The target is a DUF1952 domain-containing protein from Chloroflexota: MFERIVRGIPLWLFREYIEQIGAEGKDDGWLHGEGWRARLTQIEDFEIGSLRVGQVRLEFEGEADSVAGAMAALEPKLMRGGG

The starting binder is a nanobody (VHH): QVQLQESGGGVVGPGGSLRLACAFSGRTSIGYIVAWFRQTPGEERDFVAAINWPAGSTSYGDFVEGRFTITRDNAKNTVNLQMNFLKPEDTADYYCAAISFFTNSNEFQYWGQGTQVTVSS

Co-folded model of the target and the binder:
Amino acid sequence: MFERIVRGIPLWLFREYIEQIGAEGKDDGWLHGEGWRARLTQIEDFEIGSLRVGQVRLEFEGEADSVAGAMAALEPKLMRGGG
Amino acid sequence: QVQLQESGGGVVGPGGSLRLACAFSGRTSIGYIVAWFRQTPGEERDFVAAINWPAGSTSYGDFVEGRFTITRDNAKNTVNLQMNFLKPEDTADYYCAAISFFTNSNEFQYWGQGTQVTVSS
């Protein structure tokens, strides 16, 4: 299992990015792609002073090569989604 | 691989101004929340200012009282802290720090070496 915190991107947009790289949602709360699945969880905001930035926990499971490929496809979208 | 280097510190009289710069190397400041902290010997590090990415929203410590402004300069790849109306209480080492949008913790990943600001009466 691979886990990261992603900040600055709302959950609905993050879900769209994961679907764009080949996943479909299922009744188990995961987004399923070929050889991998991902789960997004809204967690407490990153806070510093009065600044509050939304955070989503990303969990990946699956075959190592499949997860690496999914992450490589996802990272450019996360950078663009912020800007 | 990101390195941060502060500059612009120095000695100034009360009421004076200084402009600090936090220069990024290795990568651009895009994709990072950047913050300034300050520390005096024997005390905990105090939050001074932060600037978000991508929205560019900002936050300041209460003691700033509208005197400091944090900005991001993409052309120079710096995050700057304009400090006006300086008081002796602002004397400290000033550090910049950065955390990317994508990490495995909420801890700031990169820290500069610090730049000393001294406000002498």
């Amino acid at each position: 299992m691979f886990e990261r915190i992603v900040r600055g991107i709302p959950l609905w947009l993050f879900r769209e990015y994961i679907e764009q790289i080949g996943a479909e949602g299922k009744d188990d709360g995961w987004l399923h792609g070929e050889g991998w699945r991902a789960r997004l969880t809204q967690i407490e905001d990153f806070e510093i002073g009065s600044l509050r930035v939304g955070q989503v926990r990303l969990e990946f499971e699956g075959e190592a090569d499949s997860v690496a490929g999914a992450m490589a496809a996802l990272e450019p979208k996360l950078m663009r989604g912020g800007g | 691989q990101v390195q941060l280097q502060e500059s612009g510190g120095g000695v100034v009289g009360p009421g004076g101004s200084l402009r600090l710069a936090c220069a990024f190397s290795g990568r651009t400041s895009i994709g990072y929340i950047v913050a300034w902290f300050r520390q005096t010997p024997g005390e905990e590090r105090d939050f001074v200012a932060a600037i978000n990415w991508p929205a560019g929203s900002t936050s300041y410590g209460d003691f700033v009282e509208g005197r400091f402004t944090i900005t991001r300069d993409n052309a120079k790849n710096t995050v700057n802290l304009q400090m006006n109306f300086l008081k002796p209480e602002d004397t400290a080492d000033y550090y910049c720090a950065a955390i990317s949008f994508f990490t495995n913790s909420n801890e700031f990943q990169y820290w500069g070496q610090g730049t000393q600001v001294t406000v002498s009466s």

The target site spans the strand E3–R7, the stretch F46–Q55 with its G49–S50 loop, and helical residues including M71, L78 and M79. Numbering is sequential along each chain, with no antibody scheme. All structures and binding effects here are predicted, not measured. Each step mutates the reference, meaning the best binder so far.

## Step 1

How would S59→D + N104→H change engagement with the target? In CDR2, S59 hydrogen-bonds to target S50 and the backbone of I48, S50 and L51. In CDR3, N104 grazes target E3, R4 and I5.

Predicted engagement weakens, and the reference stays. H104 gains a hydrogen bond to target R4, but D59 loses those to I48 and L51. Aspartate may suit this loop less well than a small hydroxyl that both donates and accepts.

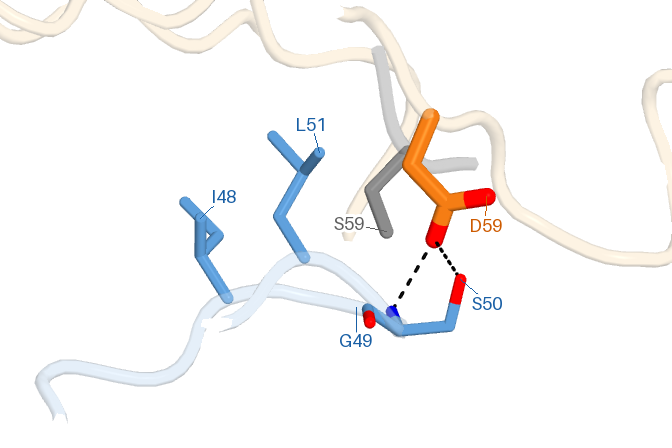
S59→D, with the old side chain gray, the new one orange, and target I48, G49, S50 and L51 blue. The close-ups each come from a single predicted structure, whose polar contacts are dashed; a bond that most other predictions lack is treated as absent in the text.

## Step 2

Does I33→R + T103→I strengthen or weaken the complex? In CDR1, I33 rests on target F46 and V53. In CDR3, T103 pairs backbones with target I5 and hydrogen-bonds to R7.

The modelled complex is far weaker, with no reliable binding geometry, and neither mutation is kept. Arginine brings charge to a hydrophobic patch and isoleucine removes a hydroxyl, so either could be responsible.

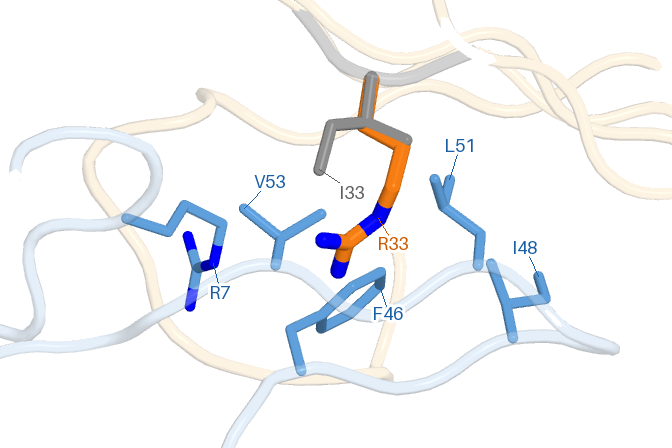
I33→R overlaid on the reference pose, near target R7, F46 and V53.

## Step 3

Is binding impaired by I33→V + F101→I? I33 touches target F46 and V53, while CDR3's F101 lies against target L78 and M79 and pairs backbones with R7.

Yes, predicted binding falls sharply, and the binder cannot be placed with confidence. Both replacements are hydrophobic but smaller, suggesting that size or shape matters at one or both positions.

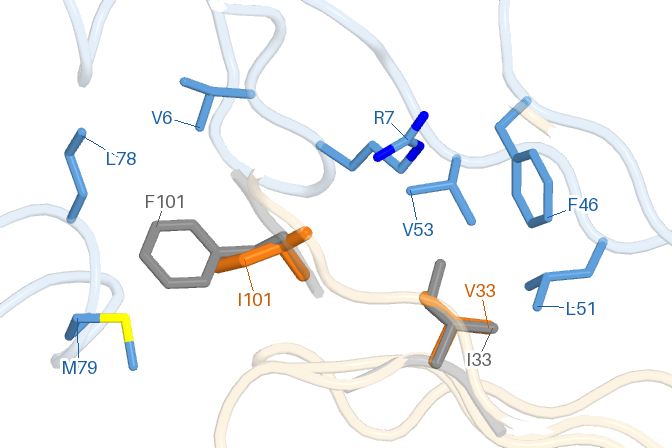
I33→V and F101→I with target F46, V53, L78 and M79.

## Step 4

Would you expect I99→R + F101→E to improve, impair or maintain binding? CDR3's I99 sits against target R7 and F46, and F101 covers target L78 and M79.

It likely impairs binding severely, and no dependable pose emerges. R99 could repel target R7, while E101 would put a charge against nonpolar side chains.

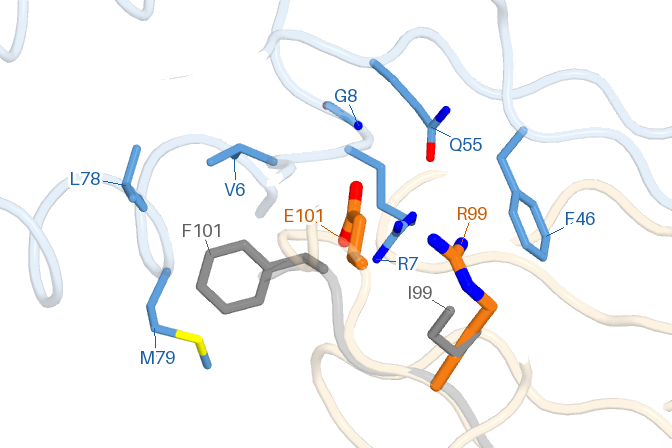
I99→R and F101→E overlaid on the reference pose, near target R7, F46, L78 and M79.

## Step 5

How would I33→L + S59→R change engagement? I33 meets target F46 and V53, and S59 bonds to the target backbone around S50.

Computed engagement is much weaker, leaving the contacts uncertain. Arginine is probably too long to reproduce serine's bonds, though leucine's different branching may also cost something.

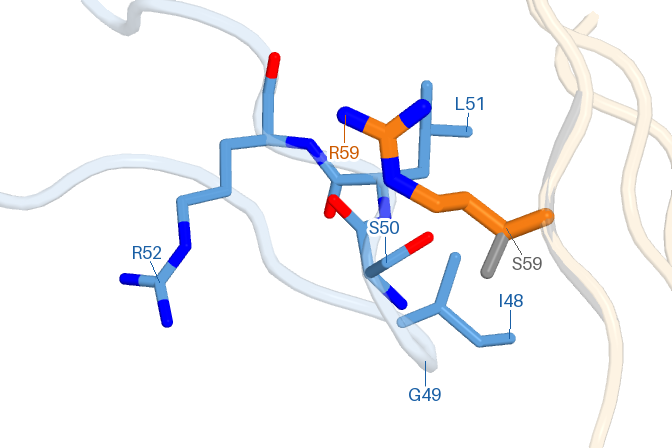
S59→R overlaid on the reference pose, beside target I48–R52.

## Step 6

Does P54→S + F101→N strengthen or weaken the complex? CDR2's P54 touches target G82 and G83, and F101 contacts target L78 and M79.

It weakens the predicted complex. S54 finds no steady partner. N101 keeps the backbone bond and leans on target R7, but leaves L78 and M79. Binder W53 also loses M79, while binder F102 shifts onto it from R4 and M71. Poorer coverage of this hydrophobic patch is a plausible cause.

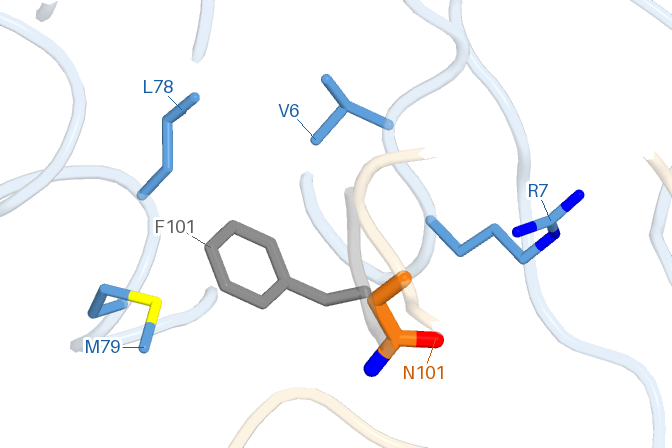
F101→N with target V6, R7, L78 and M79.

## Step 7

Is binding impaired by S57→T + F101→D? CDR2's S57 only brushes target L51, whereas F101 rests on target L78 and M79.

Yes, heavily, according to the prediction. T57 now lies against target L51, and D101 keeps the backbone bond to R7, but the L78 and M79 contacts vanish, including that of binder W53. Losing the aromatic ring probably outweighs any attraction between aspartate and R7.

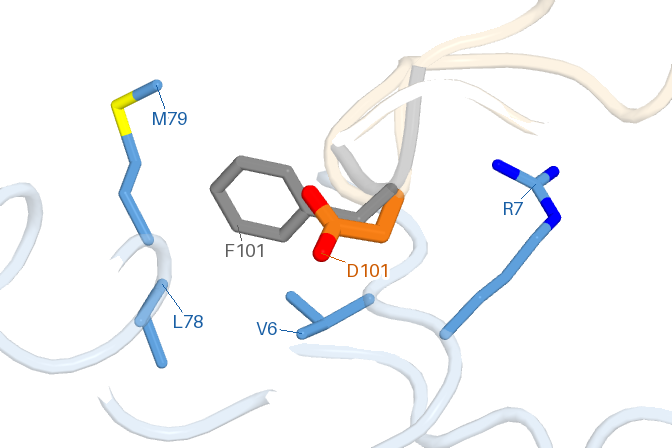
F101→D with target V6, R7, L78 and M79.

## Step 8

Is N52→S + F102→L likely to improve, impair or maintain binding? CDR2's N52 touches target L51, and CDR3's F102 sits among target R4, V6, M71 and L78.

It is predicted to improve binding, and this design becomes the reference. S52 still meets target L51, L102 contacts R4, M71 and E75, and binder P54 gains target G8. Smaller side chains may let the loops settle better, but neither mutation can be credited alone.

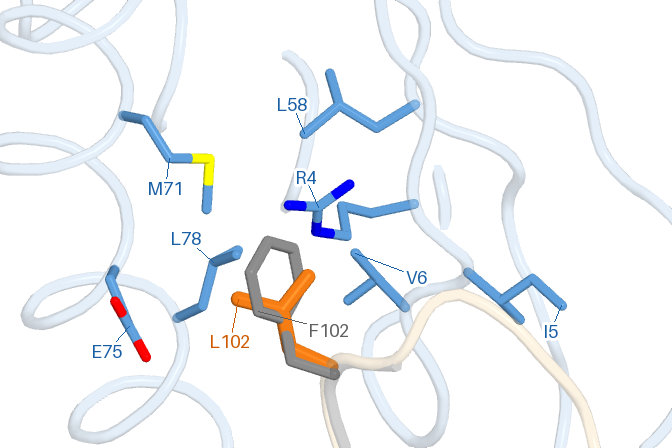
F102→L with target R4, V6, M71, E75 and L78.

## Step 9

How would A50→V + L102→P change engagement? CDR2's A50 lies at the edge of contact with target I48 and L51, while L102 touches target R4, M71 and E75.

Predicted engagement drops steeply, with no trustworthy pose, so the reference stands. Proline could distort the CDR3 backbone where it pairs with the target strand, and valine may crowd position 50.

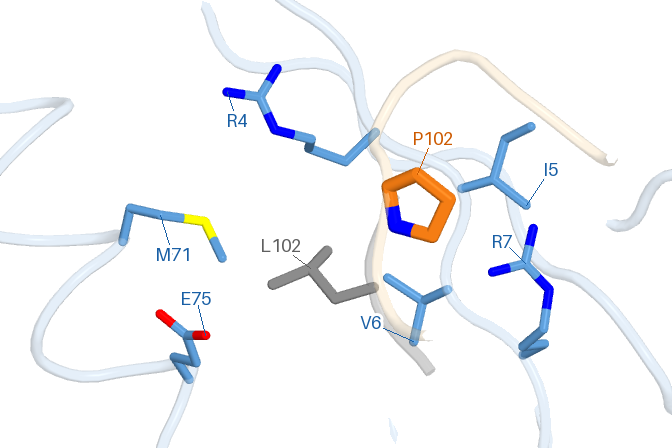
L102→P overlaid on the reference pose, near target R4–R7, M71 and E75.

## Step 10

Does L102→I + N104→T strengthen or weaken the complex? L102 contacts target R4, M71 and E75, while N104 scarcely reaches target E3, R4 and I5.

It strengthens the modelled complex, and both mutations join the reference. I102 contacts target R4 and V6, T104 settles against R4, and binder F101 gains V6. Both new residues are β-branched, which may favor an extended backbone alongside the target strand.

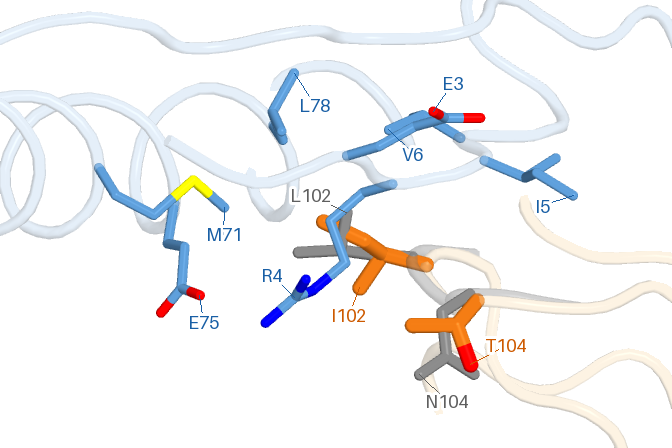
L102→I and N104→T with target E3–V6, M71 and E75.

## Step 11

Is binding impaired by T103→D + S105→Y? T103 pairs backbones with target I5 and hydrogen-bonds to R7, which the backbone of CDR3's S105 also binds.

Yes, predicted binding is impaired, and the pair is dropped. The backbone bonds survive and D103 forms a salt bridge with target R7. However, binder N106 loses its bond to R7 and its contact with F46, and S59 loses its packing against target S50. The new charge pair apparently cannot repay these disturbances.

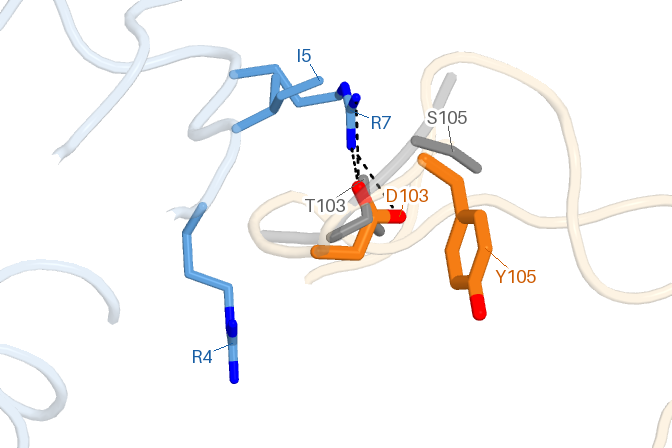
T103→D and S105→Y with target R4, I5 and R7.

## Step 12

Would you estimate that I30→Q + I102→L improves, impairs or maintains binding? CDR1's I30 skims target M79, and I102 touches target R4 and V6.

It likely maintains binding at about the same predicted level, so the reference is unchanged. Q30 stays peripheral. L102 adds target M71 while binder F101 loses V6, perhaps an even trade. Position 102 seems to accept either isomer here.

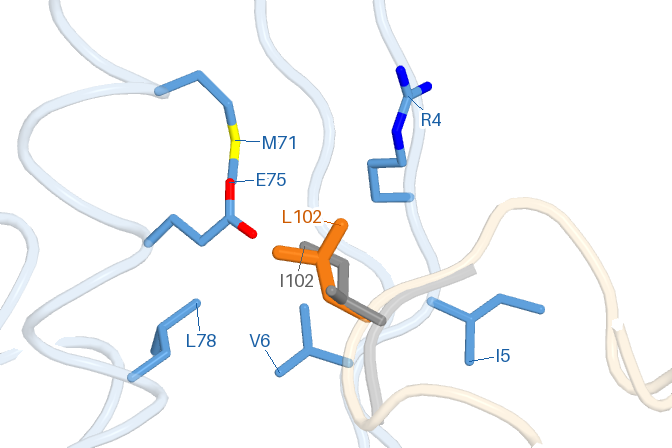
I102→L with target R4, V6 and M71.

## Step 13

How would S100→D + I102→F change engagement? CDR3's S100 bonds through its backbone to target R7, and I102 lies against target R4 and V6.

Computed engagement weakens greatly. Yet D100 keeps the bond, and F102 adds target L58, M71 and L78, so the contacts do not explain the loss. The new charge or the ring's bulk may carry a cost.

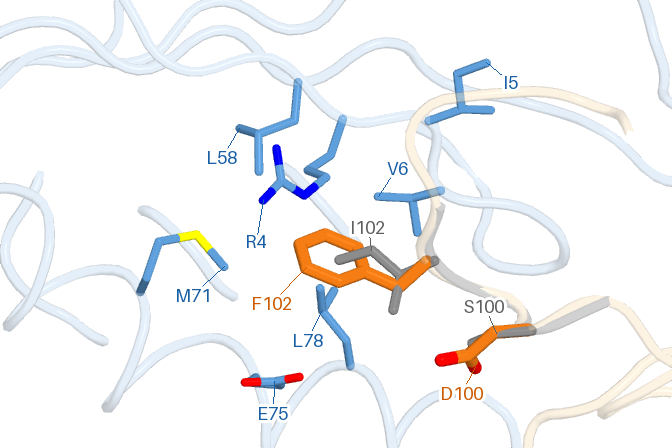
S100→D and I102→F with target R4, V6, L58, M71 and L78.

## Step 14

Does A50→Y + T104→W strengthen or weaken the complex? A50 lightly touches target I48 and L51, and T104 rests on target R4.

The complex is predicted to be far weaker, and its arrangement is uncertain. One or both rings may simply not fit, since light contact need not mean spare room.

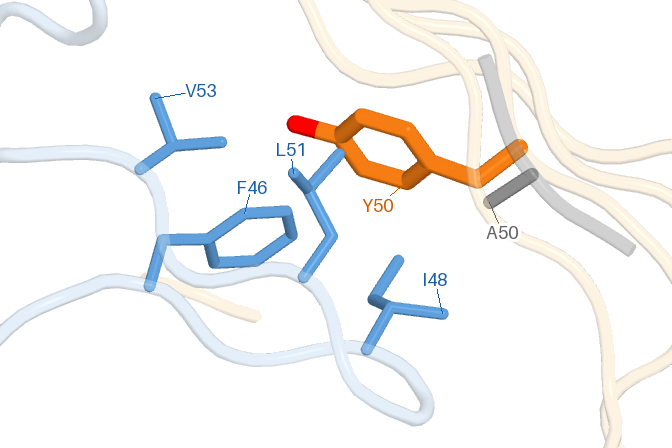
A50→Y with target F46, I48, L51 and V53.

## Step 15

Is binding impaired by S57→I + S59→Q? S57 grazes target L51, while S59 hydrogen-bonds to target I48, S50 and L51.

Yes, a large loss is predicted, with no convincing pose. Glutamine can form hydrogen bonds but, like the other replacements for S59, may be too large to nestle against the loop. I57 could also contribute.

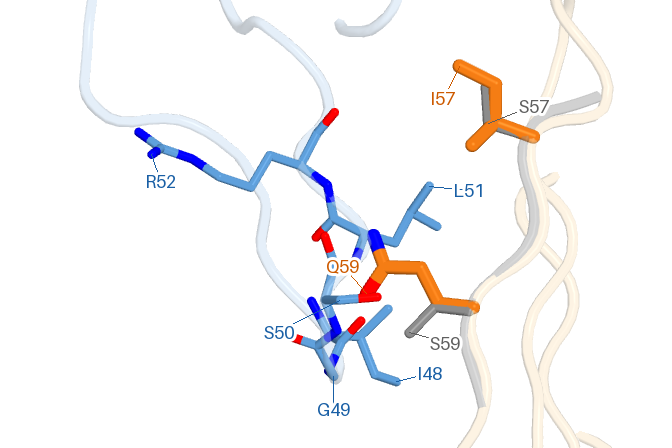
S57→I and S59→Q overlaid on the reference pose, beside target I48–R52.

## Step 16

Should I99→D + T104→Q improve, impair or maintain binding? I99 contacts target R7 and F46, and T104 touches target R4.

It is expected to impair binding greatly, and the new contacts cannot be assigned reliably. Designs with either charge at 99 fare badly, suggesting a need for nonpolar contact with target F46, although each carries a second mutation.

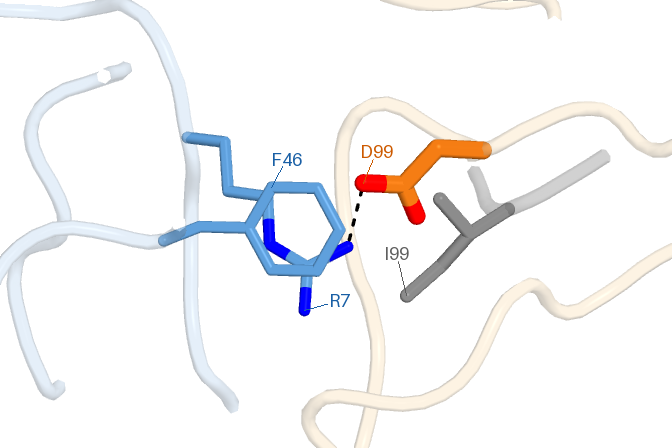
I99→D with target R7 and F46.

## What the target wants

The best design comes from step 10, carries N52→S + F102→I + N104→T, and has this sequence: QVQLQESGGGVVGPGGSLRLACAFSGRTSIGYIVAWFRQTPGEERDFVAAISWPAGSTSYGDFVEGRFTITRDNAKNTVNLQMNFLKPEDTADYYCAAISFITTSNEFQYWGQGTQVTVSS

Its predicted binding is far better than the starting binder's, with moderate confidence in the modelled interface.

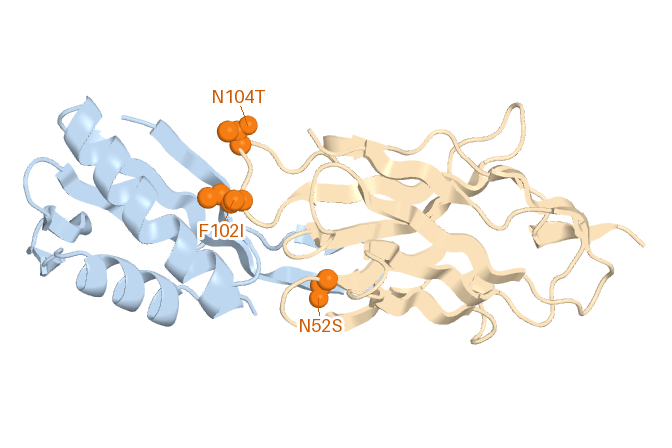
The final complex, with the target pale blue, the binder pale orange and the mutated side chains as orange spheres.

The predictions favor a CDR3 that runs along the target strand, with binder F101 and T103 pairing backbones with target R7 and I5, and binder S100, T103, S105 and N106 all hydrogen-bonding to R7. They favor phenylalanine at 101 over target L78 and M79, and isoleucine or leucine at 102 together with threonine at 104.

Around target F46–V53, the preferred binder keeps hydrophobic I33, I99 and F108, framework F37 and F47, small residues at 50 and 52, and serine at 59 to bond with the loop backbone.

The predictions disfavor designs with charge at 33 or 99–101, larger residues at 50 or 59, or proline at 102. Because the mutations come in pairs, these preferences are inferences, best supported at 59 and 101, where every design with a replacement fares worse.